Replacements in a minibinder against a Haloarculaceae response regulator

The target is a response regulator from the archaeal family Haloarculaceae, possibly a single domain of the protein. The binding site combines helical residues, including I111, Y115, R138, L139, F142 and W143, with the strand from A121 to T124 and loop residues such as R95, H96 and N120.

Target sequence: MAADRSADRVPDRDVAPVEVLMVEDNPGDARLAEEAFDALDRLVELTVVADGTAALDRLLSTDSAPPALVLLDLDLPDITGRNVLERLKSEPTVRHIPVVVFSSSDDPADIRETYDHHANAYMTKPRDADEFFRAIRRLDAFWFSTAALPGGGDA

Starting binder: PPPPLFYLFNSPLFFRMVTIFLNNPIEELIEEMEEILKEAPEDQKEFFRRIFEEYKKVVEEEEAEEQ

Co-folded model of the target and the binder:
Amino acid sequence: MAADRSADRVPDRDVAPVEVLMVEDNPGDARLAEEAFDALDRLVELTVVADGTAALDRLLSTDSAPPALVLLDLDLPDITGRNVLERLKSEPTVRHIPVVVFSSSDDPADIRETYDHHANAYMTKPRDADEFFRAIRRLDAFWFSTAALPGGGDA
Amino acid sequence: PPPPLFYLFNSPLFFRMVTIFLNNPIEELIEEMEEILKEAPEDQKEFFRRIFEEYKKVVEEEEAEEQ
């Protein structure tokens, strides 16, 4: 946590980084996410894992702090994303972590199924970078702003 | 004990509201939020109203930065 992290910084430089875990095997989408989070006024530490096993290993590990939010891509050819979601929401120590599903599908059946597996929100993969940056900005404002979460105030 | 809002974070109205907020232009979002407030059970309206006010602040900040 060097003092040199002041470029593009939020006024609260004493605040620890917000940790986000992204489950995404597409390097292009991962790079876009890194750029979008770097553009925020908030210091975000983005960790990207390429499959559900790595995600579960990270989330259930006792050696690292859990992330504040999970971005879970379901556009993989397997069902691992759903298994990750089910495991997270069944585990008492991490089931409170918000999971935002990130998928190219806009099919209402897919969106409903995601809700049925207890995702907290669904984000359709944006068609261009500007929509991606806007979505990430809004995700930050909602989940990382102290005004949006009851436990996140000055306490 | 778990956060008091855990049940609200799992509700279909919450999922719908945040999903609309993440994916849509601000003007469409405001219309949908008013419908969500009308649909919300009475004991949940204050939670959703608070979230709605936060989304309105985000709109105001976006407009101020785009001037």

The 67-residue binder meets the site mainly through helix 2, with further contacts from helices 1 and 4. Every residue cited with a number above 67 belongs to the target. Each mutant is made from, and compared with, the reference, meaning the best design up to that point. All structures and binding effects are computed rather than measured, and may be mistaken.

Mutant 1. Y55→I, in binder helix 4, is predicted to boost binding. Tyrosine and isoleucine both pack against target F142, so an aliphatic side chain appears sufficient here. Binder E62 also gains packing against target R138, which may contribute. The mutant becomes the reference.

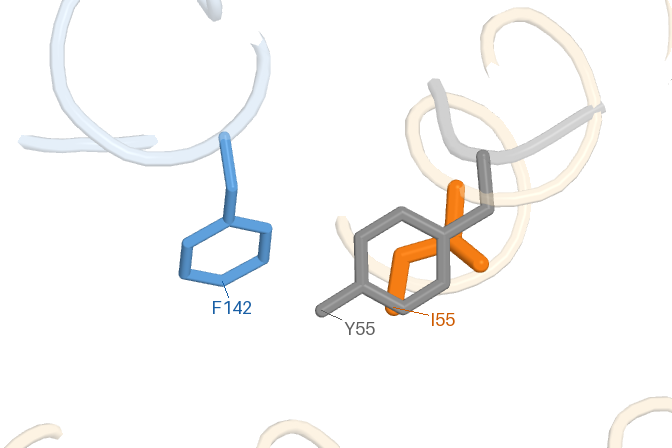
Y55→I beside target F142, with the old side chain in gray, the new one in orange and target residues in blue. Dashes in these pictures mark polar contacts in a single prediction; the discussion ignores those that don't recur across predictions.

Mutant 2. With F21→Q, in helix 2, predicted affinity falls sharply. In the reference, F21 lies against target R138 and F142 and hydrogen-bonds to R138 through its backbone. The mutant yields no reliable binding pose. Glutamine keeps the backbone but probably cannot replace the broad nonpolar face of the ring.

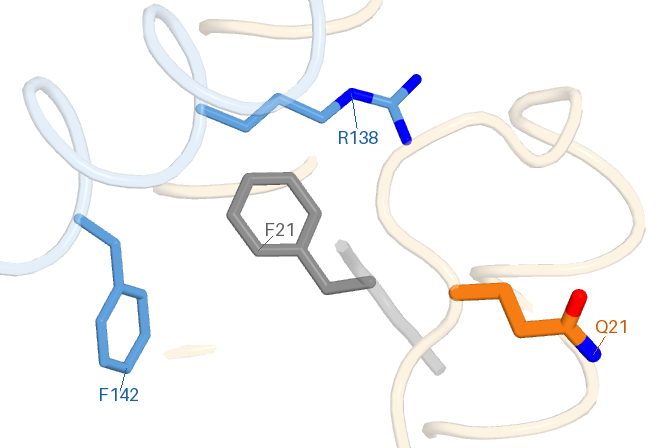
F21→Q overlaid on the reference pose, with target R138 and F142.

Mutant 3. L22→V, in helix 2, is predicted to diminish binding. Leucine contacts target R138 and L139; valine keeps L139 and meets M123, but loses R138. Elsewhere, binder I51 gains target L149, while binder E66 loses its salt bridge to R134. The shorter side chain probably fills this space less well.

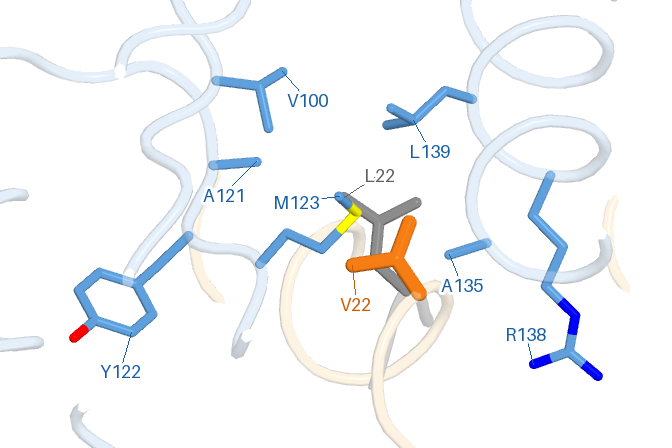
L22→V with target M123, R138, L139 and neighboring residues.

Mutant 4. Predicted affinity rises with the paired helix 2 replacements P12→E and F14→H. Glutamate retains proline's packing on target Y115 and adds a backbone hydrogen bond to it, plausibly because the backbone NH that proline lacks is now available. Histidine stays against target F142 but gives up W143. Binder F9 and N10 lose hydrogen bonds to N120, and I55 leaves F142. Neither replacement can be credited alone, and both enter the reference.

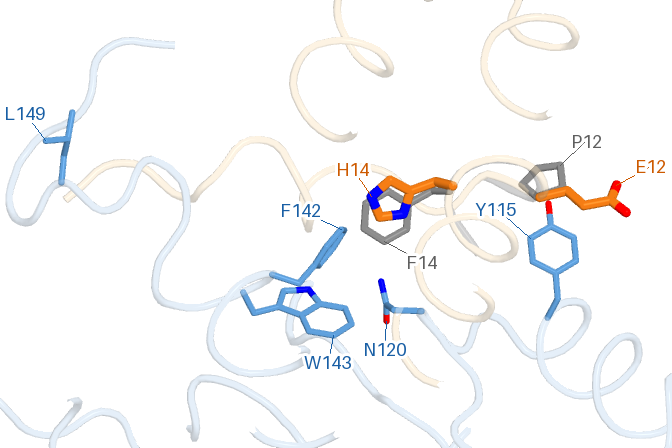
P12→E and F14→H with target Y115, N120, F142, W143 and L149.

Mutant 5. V58→D, in helix 4, lowers predicted affinity. Valine only grazes target R138 and A141, and aspartate just brushes A148 in a shifted pose. Binder M17 gains packing on F142, but I51 loses it, and E62 no longer rests on R134. A charge here may disturb the seating of helix 4.

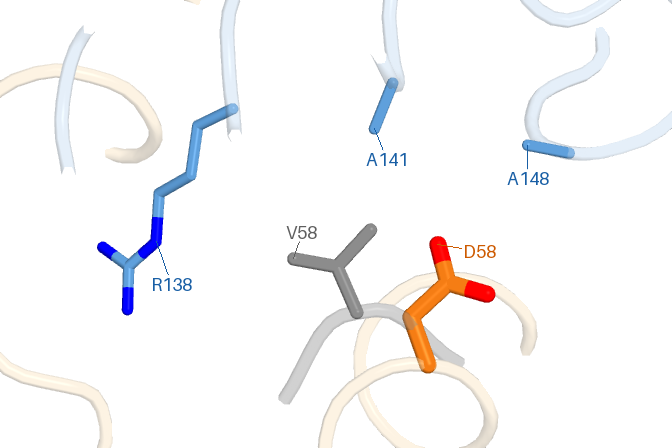
V58→D with target R138, A141 and A148.

Mutant 6. Together, Y7→I in helix 1 and V58→K in helix 4 are predicted to diminish binding. Position 7 has no persistent target contact with either side chain. Lysine packs on target A141, but the pose moves and binder E62 again loses its packing on R134. This is consistent with position 58 disfavoring either charge, although Y7→I may share responsibility.

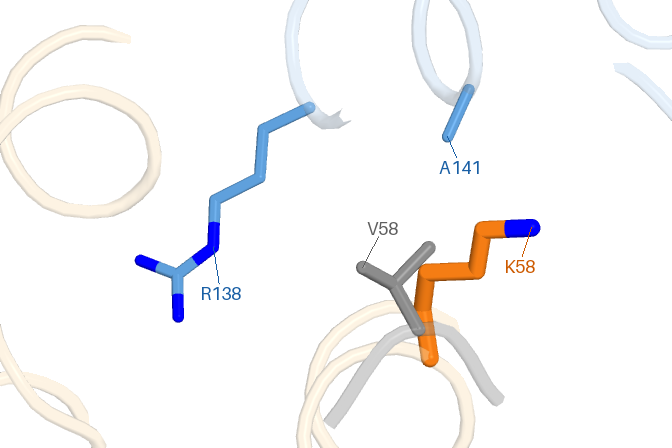
V58→K with target R138 and A141.

Mutant 7. For N23→L, in helix 2, predicted affinity falls steeply. Asparagine hydrogen-bonds to the backbone of target Y122 and T124, and with leucine no dependable pose emerges. Leucine is similar in size but has no amide, suggesting that this stretch of strand needs a polar partner.

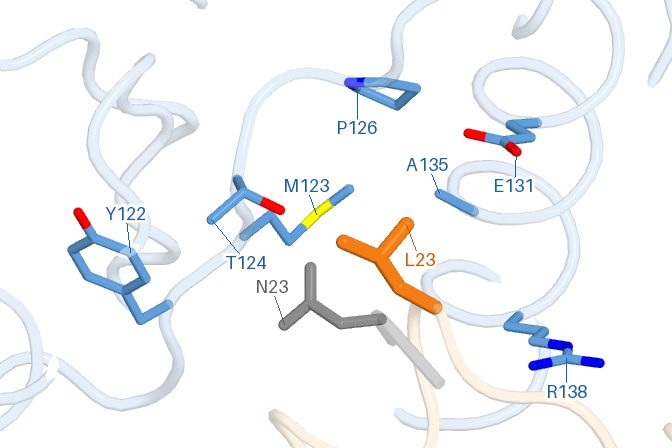
N23→L with target Y122, M123, T124 and surrounding residues.

Mutant 8. Combining F21→I and L22→E in helix 2 is predicted to diminish binding greatly. The original pair covers target M123, R138, L139 and F142, whereas the mutant cannot be placed with confidence. Removing the ring and putting a charge against a largely nonpolar patch could each be costly; their effects are not separated.

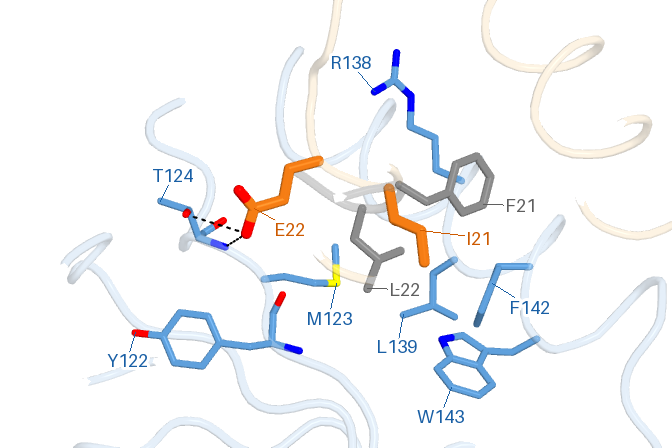
F21→I and L22→E with target M123, R138, L139, F142 and nearby residues.

Mutant 9. E54→T, in helix 4, raises predicted affinity. Glutamate makes only glancing contact with target T146, while threonine packs against it. A compact, uncharged side chain may settle more readily at this edge of the site. The replacement is carried into the reference.

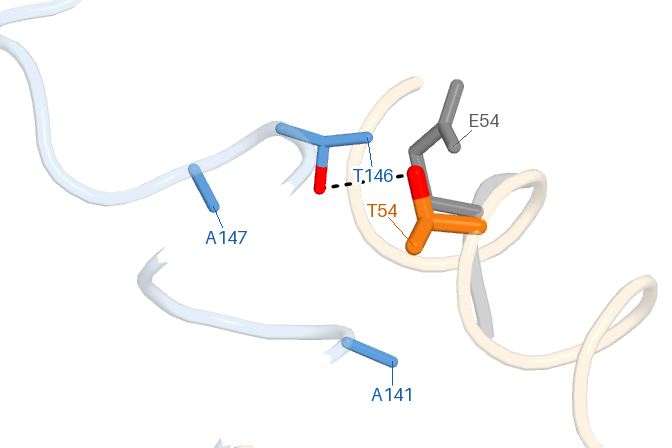
E54→T with target A141, T146 and A147.

Mutant 10. T19→I, in helix 2, causes a large fall in predicted affinity. Threonine packs on target Y122 and hydrogen-bonds to its backbone; the isoleucine mutant has no credible pose. Both side chains are β-branched, so the missing hydroxyl is a likely cause, though added bulk may also matter.

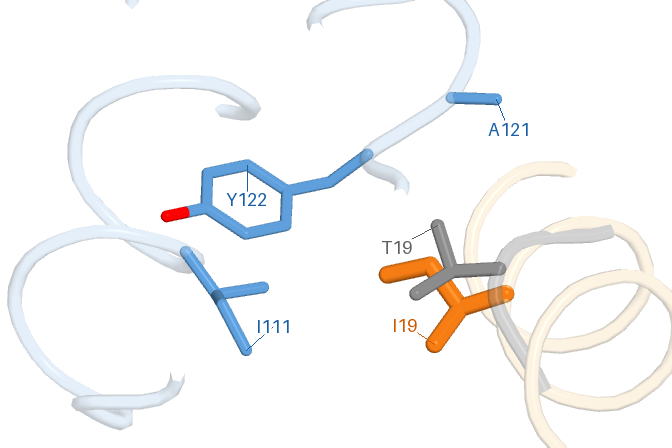
T19→I with target I111, A121 and Y122.

Mutant 11. T19→F is predicted to diminish binding severely. The ring packs on target I111 and Y122, but the hydrogen bond is gone, the pose shifts and binder F15 loses A119. As with isoleucine, extra nonpolar surface does not seem to compensate for a small hydrogen-bonding side chain.

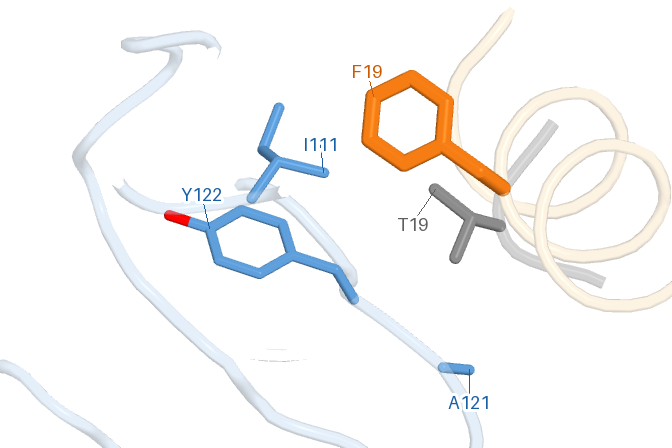
T19→F with target I111, A121 and Y122.

Mutant 12. N23→L is repeated, now in the reference carrying T54, and predicted affinity falls far below that reference. This time a shifted pose is obtained, with leucine against target M123 and T124 and binder V58 against A141. Asparagine's hydrogen bonds to the Y122 and T124 backbone are absent, supporting the inference that packing cannot substitute for them.

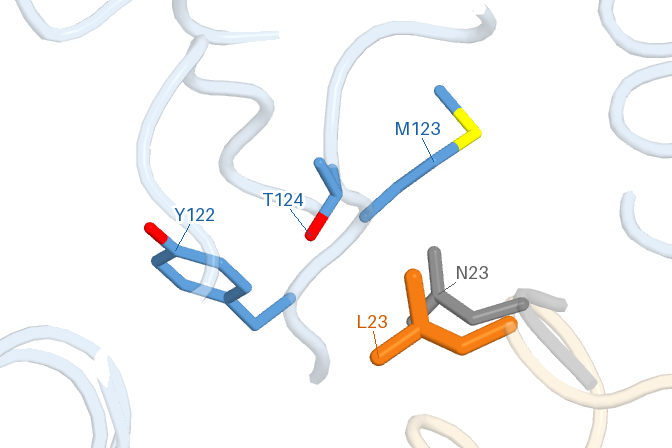
N23→L with target Y122, M123 and T124.

Mutant 13. F47→A, in helix 4, leaves predicted affinity essentially unchanged. The pose shifts, but neither side chain holds a lasting target contact, which probably explains the tolerance. The reference keeps F47.

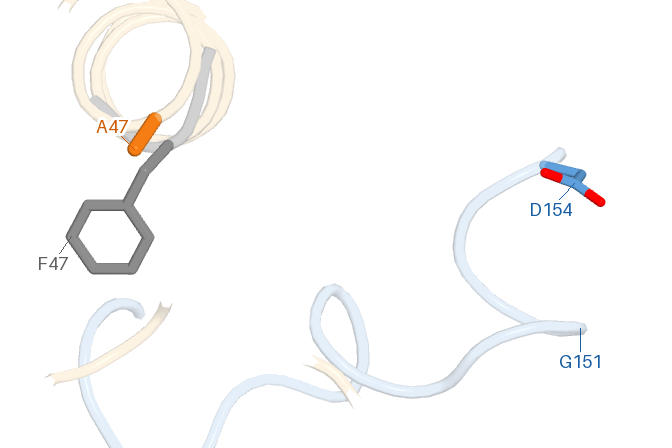
F47→A with target G151 and D154.

Mutant 14. Predicted affinity falls with P25→G, in the loop after helix 2. Both residues only skim target R138, but the pose changes. Binder F21 and N24 lose their backbone hydrogen bonds to R138, and E62 loses packing on R134. Binder L22 gains a backbone bond to R138 and packing on W143, and I55 returns to F142. Proline's rigidity may hold the loop in a better shape to receive the arginine.

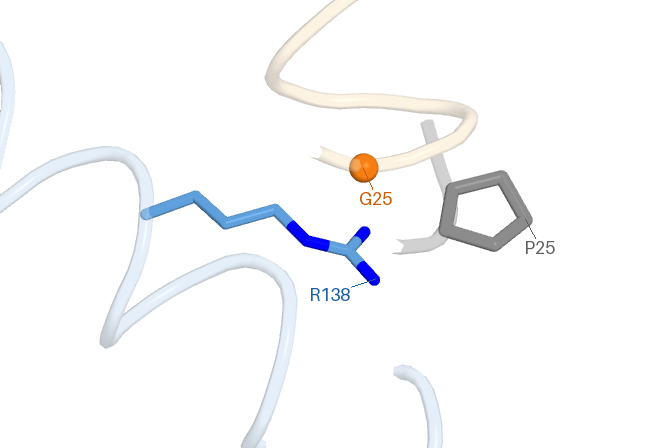
P25→G with target R138, the earlier binder overlaid on the new pose.

Mutant 15. H14→V, in helix 2, is predicted to diminish binding. Histidine rests on target F142, whereas valine keeps no regular target contact. The predicted fall occurs even though binder F6, N10 and V58 gain contacts with H96, N120 and A141, respectively. Reaching F142 from here seems to take a longer side chain, such as the rings of histidine or the original phenylalanine.

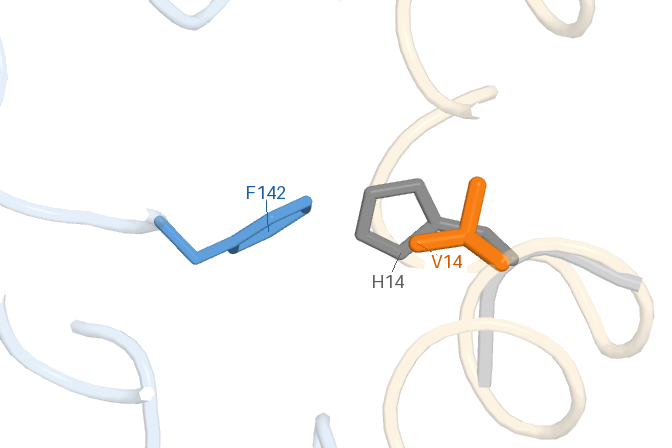
H14→V with target F142.

Mutant 16. With V18→A, in helix 2, predicted affinity rises. Alanine gives up valine's contact with target A121 but keeps F142 and W143. In helix 1, binder F6 gains packing on H96, and F9 and N10 recover their hydrogen bonds to N120. The smaller side chain may let the binder sit closer. This replacement is retained.

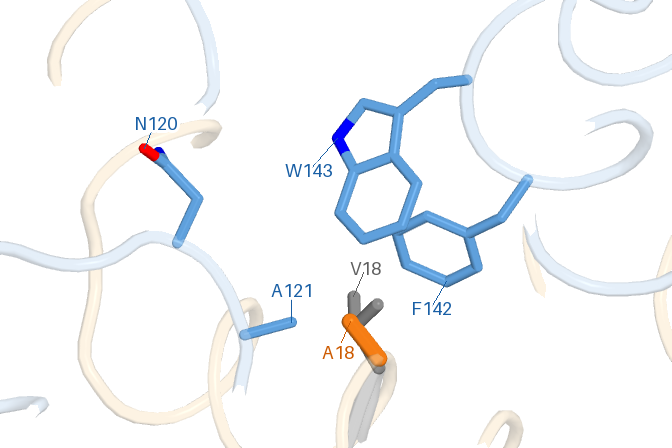
V18→A with target N120, A121, F142 and W143.

The best design overall carries P12→E, F14→H, V18→A, E54→T and Y55→I. Its interface is modelled with confidence, and it is predicted to bind far better than the starting design.

Final binder: PPPPLFYLFNSELHFRMATIFLNNPIEELIEEMEEILKEAPEDQKEFFRRIFETIKKVVEEEEAEEQ

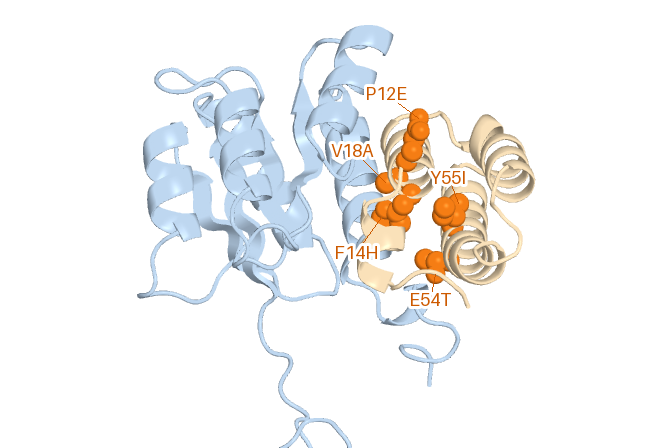
The final complex, with the target in pale blue, the binder in pale orange and side chains that differ from the start as orange spheres.

The predictions favor a binder whose helix 2 pairs hydrogen bonding with closely fitted packing. Binder T19 and N23 supply small polar side chains to the backbone of target Y122 and T124. Beside them, aromatic F21 and aliphatic L22 cover R138, L139, F142 and W143, with small A18 and the H14 ring completing the packing around F142. P25 probably steadies the backbone that binds R138. E12, tested only together with H14, meets Y115.

Helix 4 is favored with compact T54, which packs on target A141 in the final model, and with isoleucine at 55. Binder F15 spans target I111, Y115 and A119 to Y122, helix 1 engages R95, H96 and N120, and binder E62 and E65 form salt bridges with R138 and R137, although no replacement tests these contacts directly. The predictions argue against bulky nonpolar residues at 19 and 23, loss of the ring at 21, valine at 14 or 22, glycine at 25 and, more tentatively, a charge at 58.